Q: What surface of the target does the binder cover?

A: The target is a TPR domain protein from Cyanophyceae. The helical minibinder, 92 residues long, covers a helical face bearing both hydrophobic and polar side chains, along with nearby loops and a patch of strand. Each change's effect is inferred from a prediction, so structures and outcomes alike are computed, not measured.

Q: These are the sequences.

Target: MFCLKIPVTCLSLIIATSTMYNVVISKVEASPIPTQQQTATNWLLKGKLKVKQQDYSGALSDFTQAIKIDPKNAEAYYQRGLIYVRYTQPQPLNSDGNIPGCEIVDKLRIVCPFALIDKVAEYKRKAITDFSQAIQLNPLYAAAYHQRGSIQEETEKKLVDFQVATELYQQQSLELLKTDQFAEVLSIWDIIDQLDIKTQSLSRLQVLQESQDLKNPINSSTVSPESCEQLEQQGRMALRNGDRNTALQKFKRLVSKCQGAKYQRRQATIEALEKIRN

Starting binder: MTLIELFAEIFEKRVKESLKSENIPPDKEIIAFIMGEDLPLSEEEKEIYRKIRDKVIDEFEKEFPELISDWSGFLSFMYKEVAEIVIKRLKK

A model of the two together, with the target as the first chain:
């Protein structure tokens, strides 16, 4: 259903519906009936604790059990996907003894059992499948788009997932701004910054592939006193201090002076801070 | 095109440029050795070519750290896949 470019009105409707659903659920007095959903939530919480203890095989088992009990639990799929991503990366041996022994001879030569190479590819596919299932169950799951984009091999698919994740995180930050949840907003903006860097790096890599491998231009980092990044950081600092009026002042100047998607996102930020509701 | 395919194209170009800057012709055999194939070379020649390889790798890691951190698997597997793509191209 969802095309590569989610319309703003379509996204806004989905977010508003999800918010109202959460409010209704929180106001309904709990019945003793949802034991199955409650049991799946218990397995999910156990798995998360095991992740903190670095018991990844135990966490994988717990998340799989949560899915078996409640196959519509988007977070359980997302969490299991994260474990599969973890299995694709080099780690010290744990008490499970499941870290394969490889000899790294130099940066281009590694000697491993053939079965390890197939396992890494298998875990990558399993992670993508789990993140895709989380997205199917919850199309507003920004983190699942982010993670699927990170592990996806095709550069076009990576860019689409990063763009969707960025838009969803931006919408979440605007809702949080309306209720002065500035610490959470700043955390989300840090994630969006990471997505921006990845998107810029991919675009730059594609440009280098198409050109005569021109390296970046000469460092000309003369910074004006009113540099755009300085205004952005001053606005963020004001939010961190709870100083709404200073944040508005900095972001209004930023939008009027600065180009680029990052800084122009602050136009919607200004509107949310002013709590304009039409 | 996959991220590894993009890296392979750029990596090969930068190896060639680095060889030229050292006044070394970018012959297919030298590039193939840099990508991990054995050649009957002196240890002095091998060390020069390994330094070129390592410099290009270090530049990639500094330039694209966020994409490399997303790569699934061991970094040595990523570079091995890059090398295999380049070697296949050289032998066509």

What happens in the first trial, with Phe64Asp + Phe77Tyr in the binder?

A: The pair ranks worse than the starting design. Phe64 originally lies against the target's Leu205 and Leu208, and Phe77 against its Ile110, Cys112, Leu116 and Ile117. The variant cannot be placed reliably, so its contacts are unknown. Both substitutions bring polarity to hydrophobic patches, a plausible cost, but their effects cannot be separated.

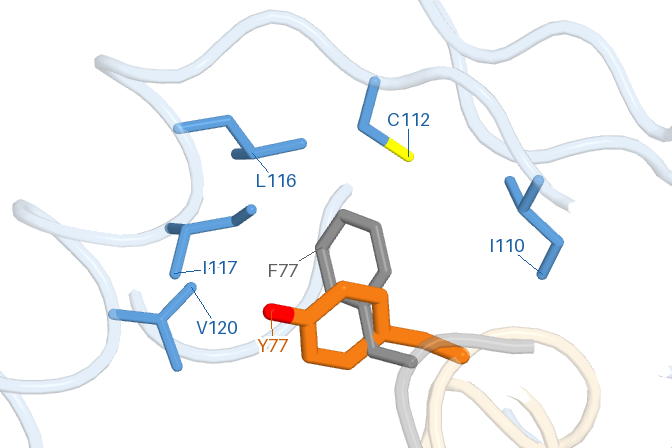
Phe77Tyr is shown near target Ile110, Cys112, Leu116 and Ile117, with the old side chain gray, the new one orange and target residues blue. Here and below, any dashes link polar atoms that lie close in one sampled model; the text goes by what most predictions agree on, which may be fewer bonds.

Q: What about Ser76Tyr?

A: It is predicted to be tolerated, with no real change in rank. This binder loop residue touches target Ile110, and tyrosine also reaches Ile104. The added contact brings no evident benefit, so the starting design remains the current lead.

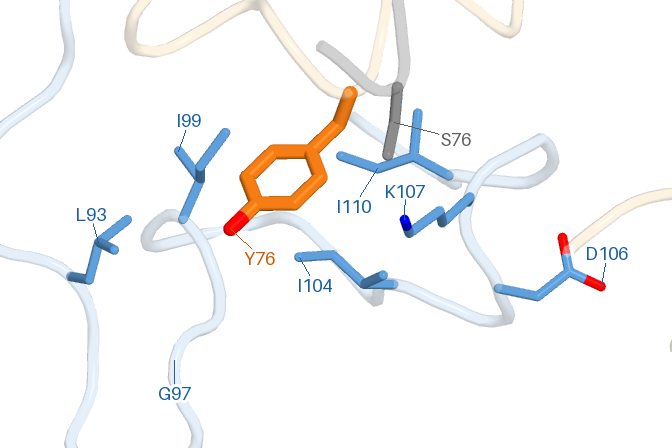
Ser76Tyr is shown with target Ile104, Ile110 and neighbouring residues.

Q: And Leu6Tyr, in the binder's first helix?

A: It is predicted to impair binding severely. Leu6 nestles among target Thr155, Leu205 and Gln209, whereas the tyrosine variant has no dependable modelled arrangement. The site is probably too tight for a long, rigid ring.

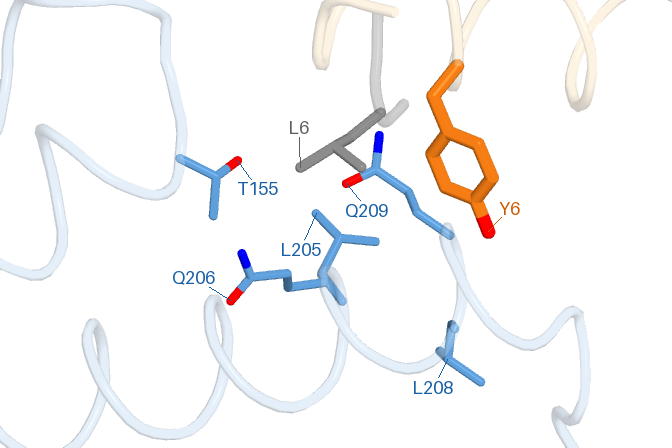
Leu6Tyr is shown among target Thr155, Leu205, Gln206, Leu208 and Gln209.

Q: How does Glu63Gln + Phe77Ile fare?

A: It ranks about level with the current lead. Glu63, in the third helix, only grazes target Arg204 and Leu208, while Gln63 makes a backbone hydrogen bond to Arg204. Ile77 gives up the phenylalanine's hydrophobic contacts, merely brushing target Ile110. A gain may offset a loss, or neither may matter much.

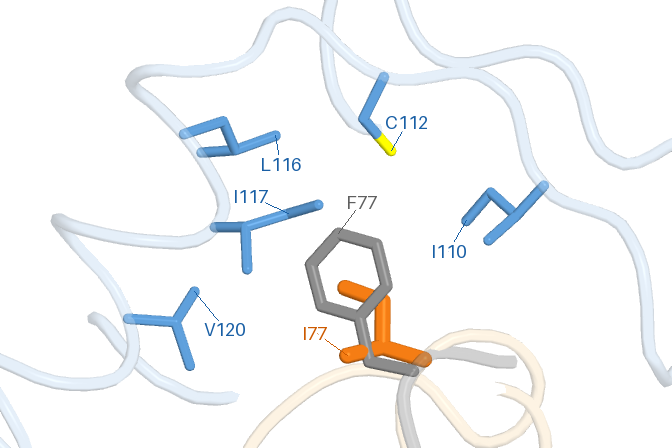
Phe77Ile is shown beside target Ile110, Cys112, Leu116 and Ile117.

Q: What does Ser69Ala + Trp71Tyr do in the fourth helix?

A: This design is a better predicted binder and becomes the current lead. Neither original residue touches the target consistently, nor does Ala69, but Tyr71 hydrogen-bonds to target Glu153. Elsewhere, binder Leu3 gains contact with target Thr155 and Lys158, and binder Phe74 with Thr88, while binder Asp70 loses its packing against Lys198. A hydroxyl suits the glutamate's carboxylate and alanine favors helices, so either substitution could contribute.

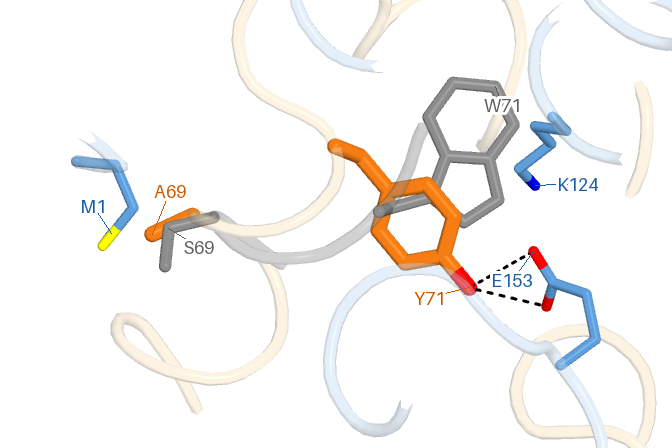
Trp71Tyr and Ser69Ala are shown with target Met1, Lys124 and Glu153.

Q: What follows from Phe64Asn?

A: The substitution is predicted to destabilize the complex. In the current lead, this loop phenylalanine rests against target Arg204 and Leu205. Asparagine still touches Leu205 and hydrogen-bonds to Arg204, and the first helix gains contacts with target Leu108 and Leu214. These apparently cannot make up for losing a hydrophobic ring beside Leu205.

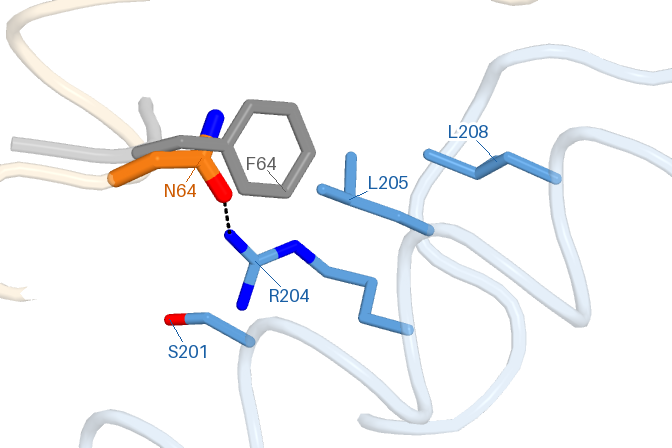
Phe64Asn is shown with target Ser201, Arg204, Leu205 and Leu208.

Q: How about Leu6Ile + Ala69Phe?

A: Together they make a poorer predicted binder. Ile6 keeps the leucine's contacts with target Thr155, Leu205 and Gln209 but loses Gln206, and Phe69, like alanine, finds no lasting partner. Binder Leu3 also parts from target Lys158, and binder Asp70 from Ser150. Isoleucine's branching near the backbone may fit less well, though Phe69 could also be responsible.

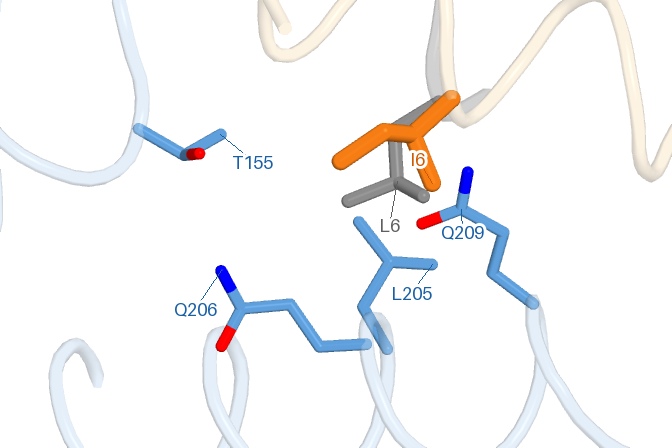
Leu6Ile is shown among target Thr155, Leu205, Gln206 and Gln209.

Q: And Ala69Met alone?

A: The ranking is essentially unchanged, and the current lead keeps Ala69. Neither side chain engages the target steadily. Binder Asp70 gains a hydrogen bond to target Ser150 and packing against Lys198, while binder Leu3 and Phe74 lose some contacts. Position 69 seems to have room for a larger residue without profiting from it.

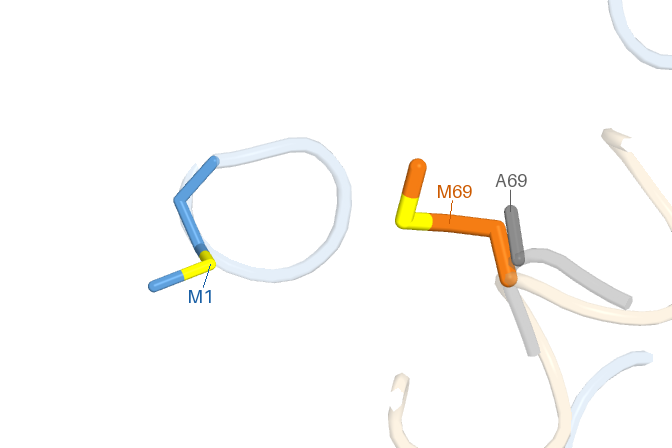
Ala69Met is shown with target Met1.

Q: What is the result of Leu67Met, in the same helix?

A: It ranks far worse. Both residues touch target Lys198, Ser201 and Leu202. Elsewhere, binder Asp70 gains packing against Lys198 and binder Leu3 loses target Lys158. These small shifts do not explain so large a drop. Perhaps branched leucine fills the site more snugly than flexible methionine.

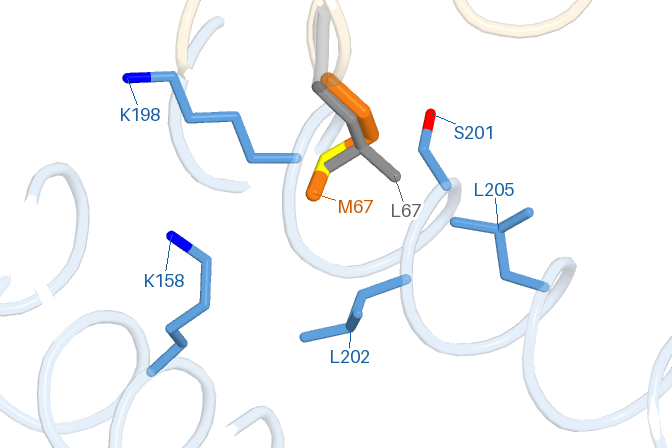
Leu67Met is shown with target Lys198, Ser201, Leu202 and nearby residues.

Q: What about Asp54Leu, in the third helix?

A: It is predicted to be damaging. Asp54 sits just within reach of target Lys107, while leucine makes no consistent contact. The salt bridge from binder Asp58 to Lys107 also disappears, as do the contacts of binder Leu3 with target Thr155 and binder Phe64 with Arg204. A negative charge near the lysine may help even with little direct contact.

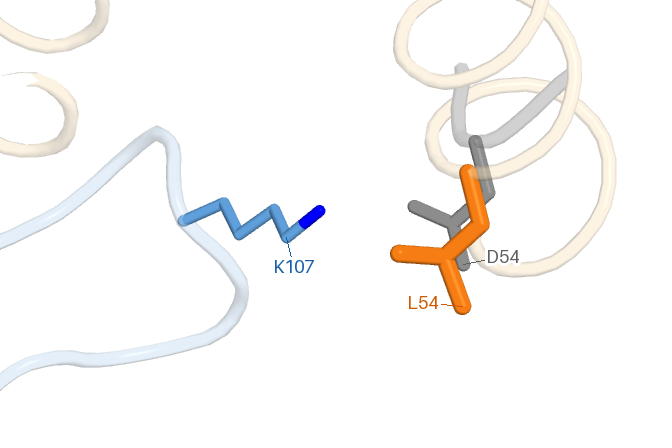
Asp54Leu is shown with target Lys107.

Q: How does Tyr79Phe, in the fifth helix, compare?

A: It is predicted to improve binding, and joins Ala69 and Tyr71 in the current lead. Tyr79 touches target Leu108, yet phenylalanine has no stable target contact. Binder Glu17 gains contact with target Leu214, but binder Arg50 and Arg53 approach the like-charged Arg109. Binder Glu63 loses a salt bridge to target Arg204, and binder Leu3 loses Thr155 and Lys158. The contacts do not account for the gain; dropping the hydroxyl might suit the binder's own packing.

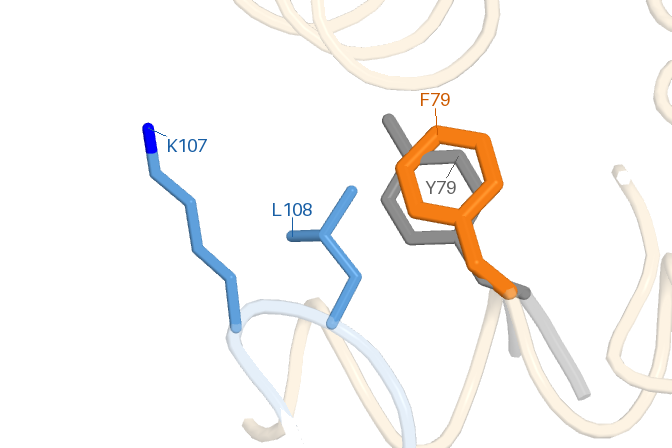
Tyr79Phe is shown with target Lys107 and Leu108.

Q: What happens with Ile10Val?

A: It ranks better and is carried forward. Ile10, in the first helix, lies against target Leu205 and Leu208; valine keeps both and adds Gln209. Binder Leu6 gains contact with target Gln206 and binder Arg50 moves away from Arg109, although binder Ser76 loses Ile110. A smaller side chain that is still hydrophobic may let the two helices settle together more comfortably.

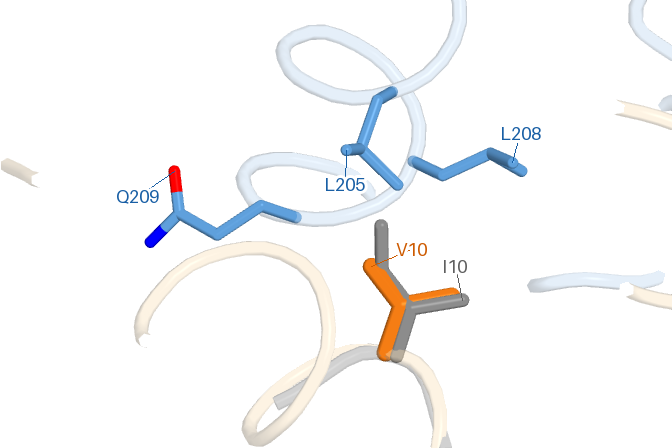
Ile10Val is shown against target Leu205, Leu208 and Gln209.

Q: And Phe64Trp?

A: Predicted binding is impaired. Phenylalanine now touches only target Leu205, whereas tryptophan also reaches Ser201 and Leu208, so broader contact does not ensure a better fit. Since asparagine also ranks worse, this position seems to favor a hydrophobic side chain of about phenylalanine's size.

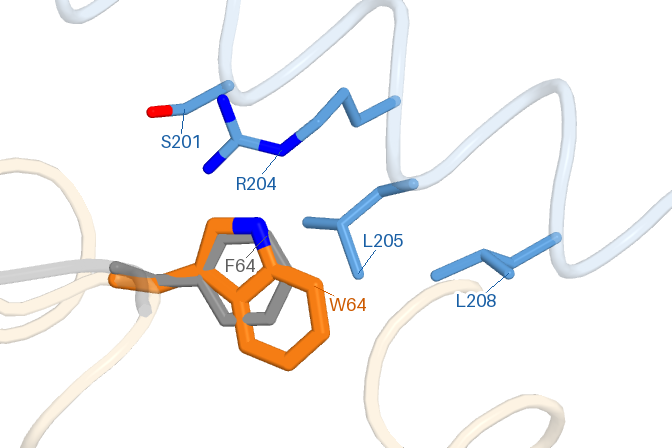
Phe64Trp is shown with target Ser201, Arg204, Leu205 and Leu208.

Q: What does Arg14Val do?

A: It gives a much poorer predicted binder. Arg14 extends from the first helix to the target's loop residue Leu214. With valine, the binder's placement is too uncertain to assign contacts. Valine may be too short to replace arginine's long aliphatic stem, and it also removes a charge and is less suited to a helix.

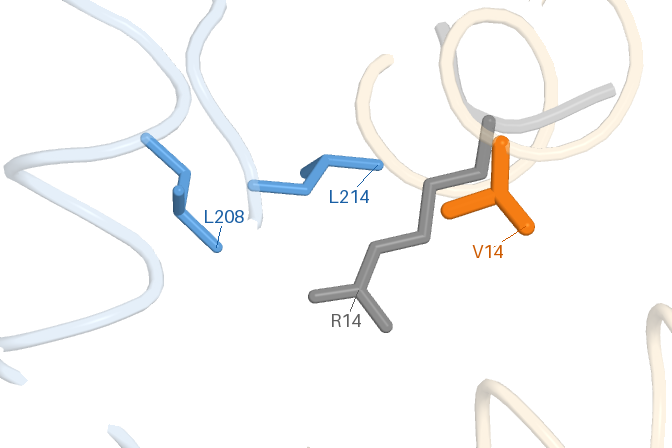
Arg14Val is shown with target Leu208 and Leu214.

Q: What about Asp54Asn?

A: This variant ranks worse than the current lead. Aspartate's slight contact with target Lys107 gives way to asparagine resting against Leu108. Asparagine keeps roughly the same shape without the charge, so this result and the leucine trial together suggest that the negative charge matters.

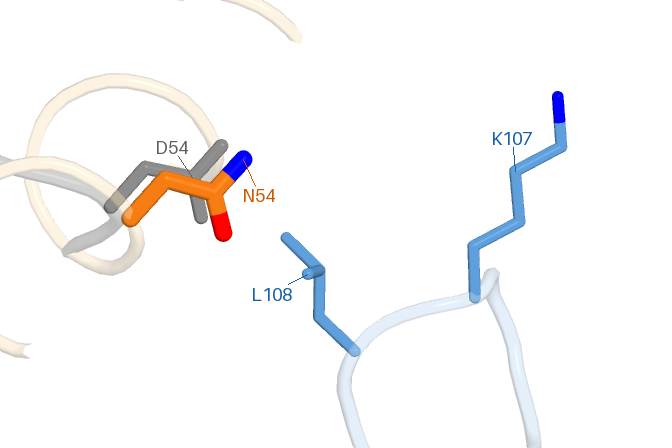
Asp54Asn is shown with target Lys107 and Leu108.

Q: Which design is best overall?

A: The one carrying Ile10Val + Ser69Ala + Trp71Tyr + Tyr79Phe. It ranks far better than the start, and its interface is predicted with confidence.

Final binder: MTLIELFAEVFEKRVKESLKSENIPPDKEIIAFIMGEDLPLSEEEKEIYRKIRDKVIDEFEKEFPELIADYSGFLSFMFKEVAEIVIKRLKK

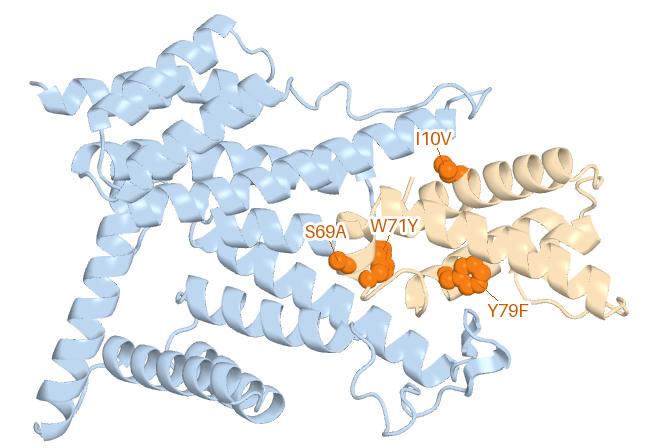
The final complex is shown with the target pale blue, the binder pale orange and the side chains that differ from the start as orange spheres.

Q: What does this target want from a binder?

A: The predictions favor closely fitted hydrophobic side chains along the target helix from Lys198 to Gln209. On the binder, that means leucine at 6 and 67, the smaller valine at 10 and phenylalanine at 64, with Phe7 also meeting target Leu205. Long Arg14 is favored beside target Leu214, as is acidic Asp54 near Lys107.

Polar contacts surround this core in the final model, though their importance is untested. The binder's N-terminal backbone hydrogen-bonds to target Glu153 through Thr155, and binder Glu9 and Lys13 to Gln209. Binder Arg53 and Asp70 form salt bridges with target Asp106 and Lys198, respectively. Phe79 is favored, and so are Ala69 and Tyr71 as a pair, although none holds a steady target contact in that model.

The predictions argue against tyrosine at 6, methionine at 67, valine at 14, asparagine or tryptophan at 64, and removing the charge at 54. Extra bulk at 69 or 76 brings no predicted gain.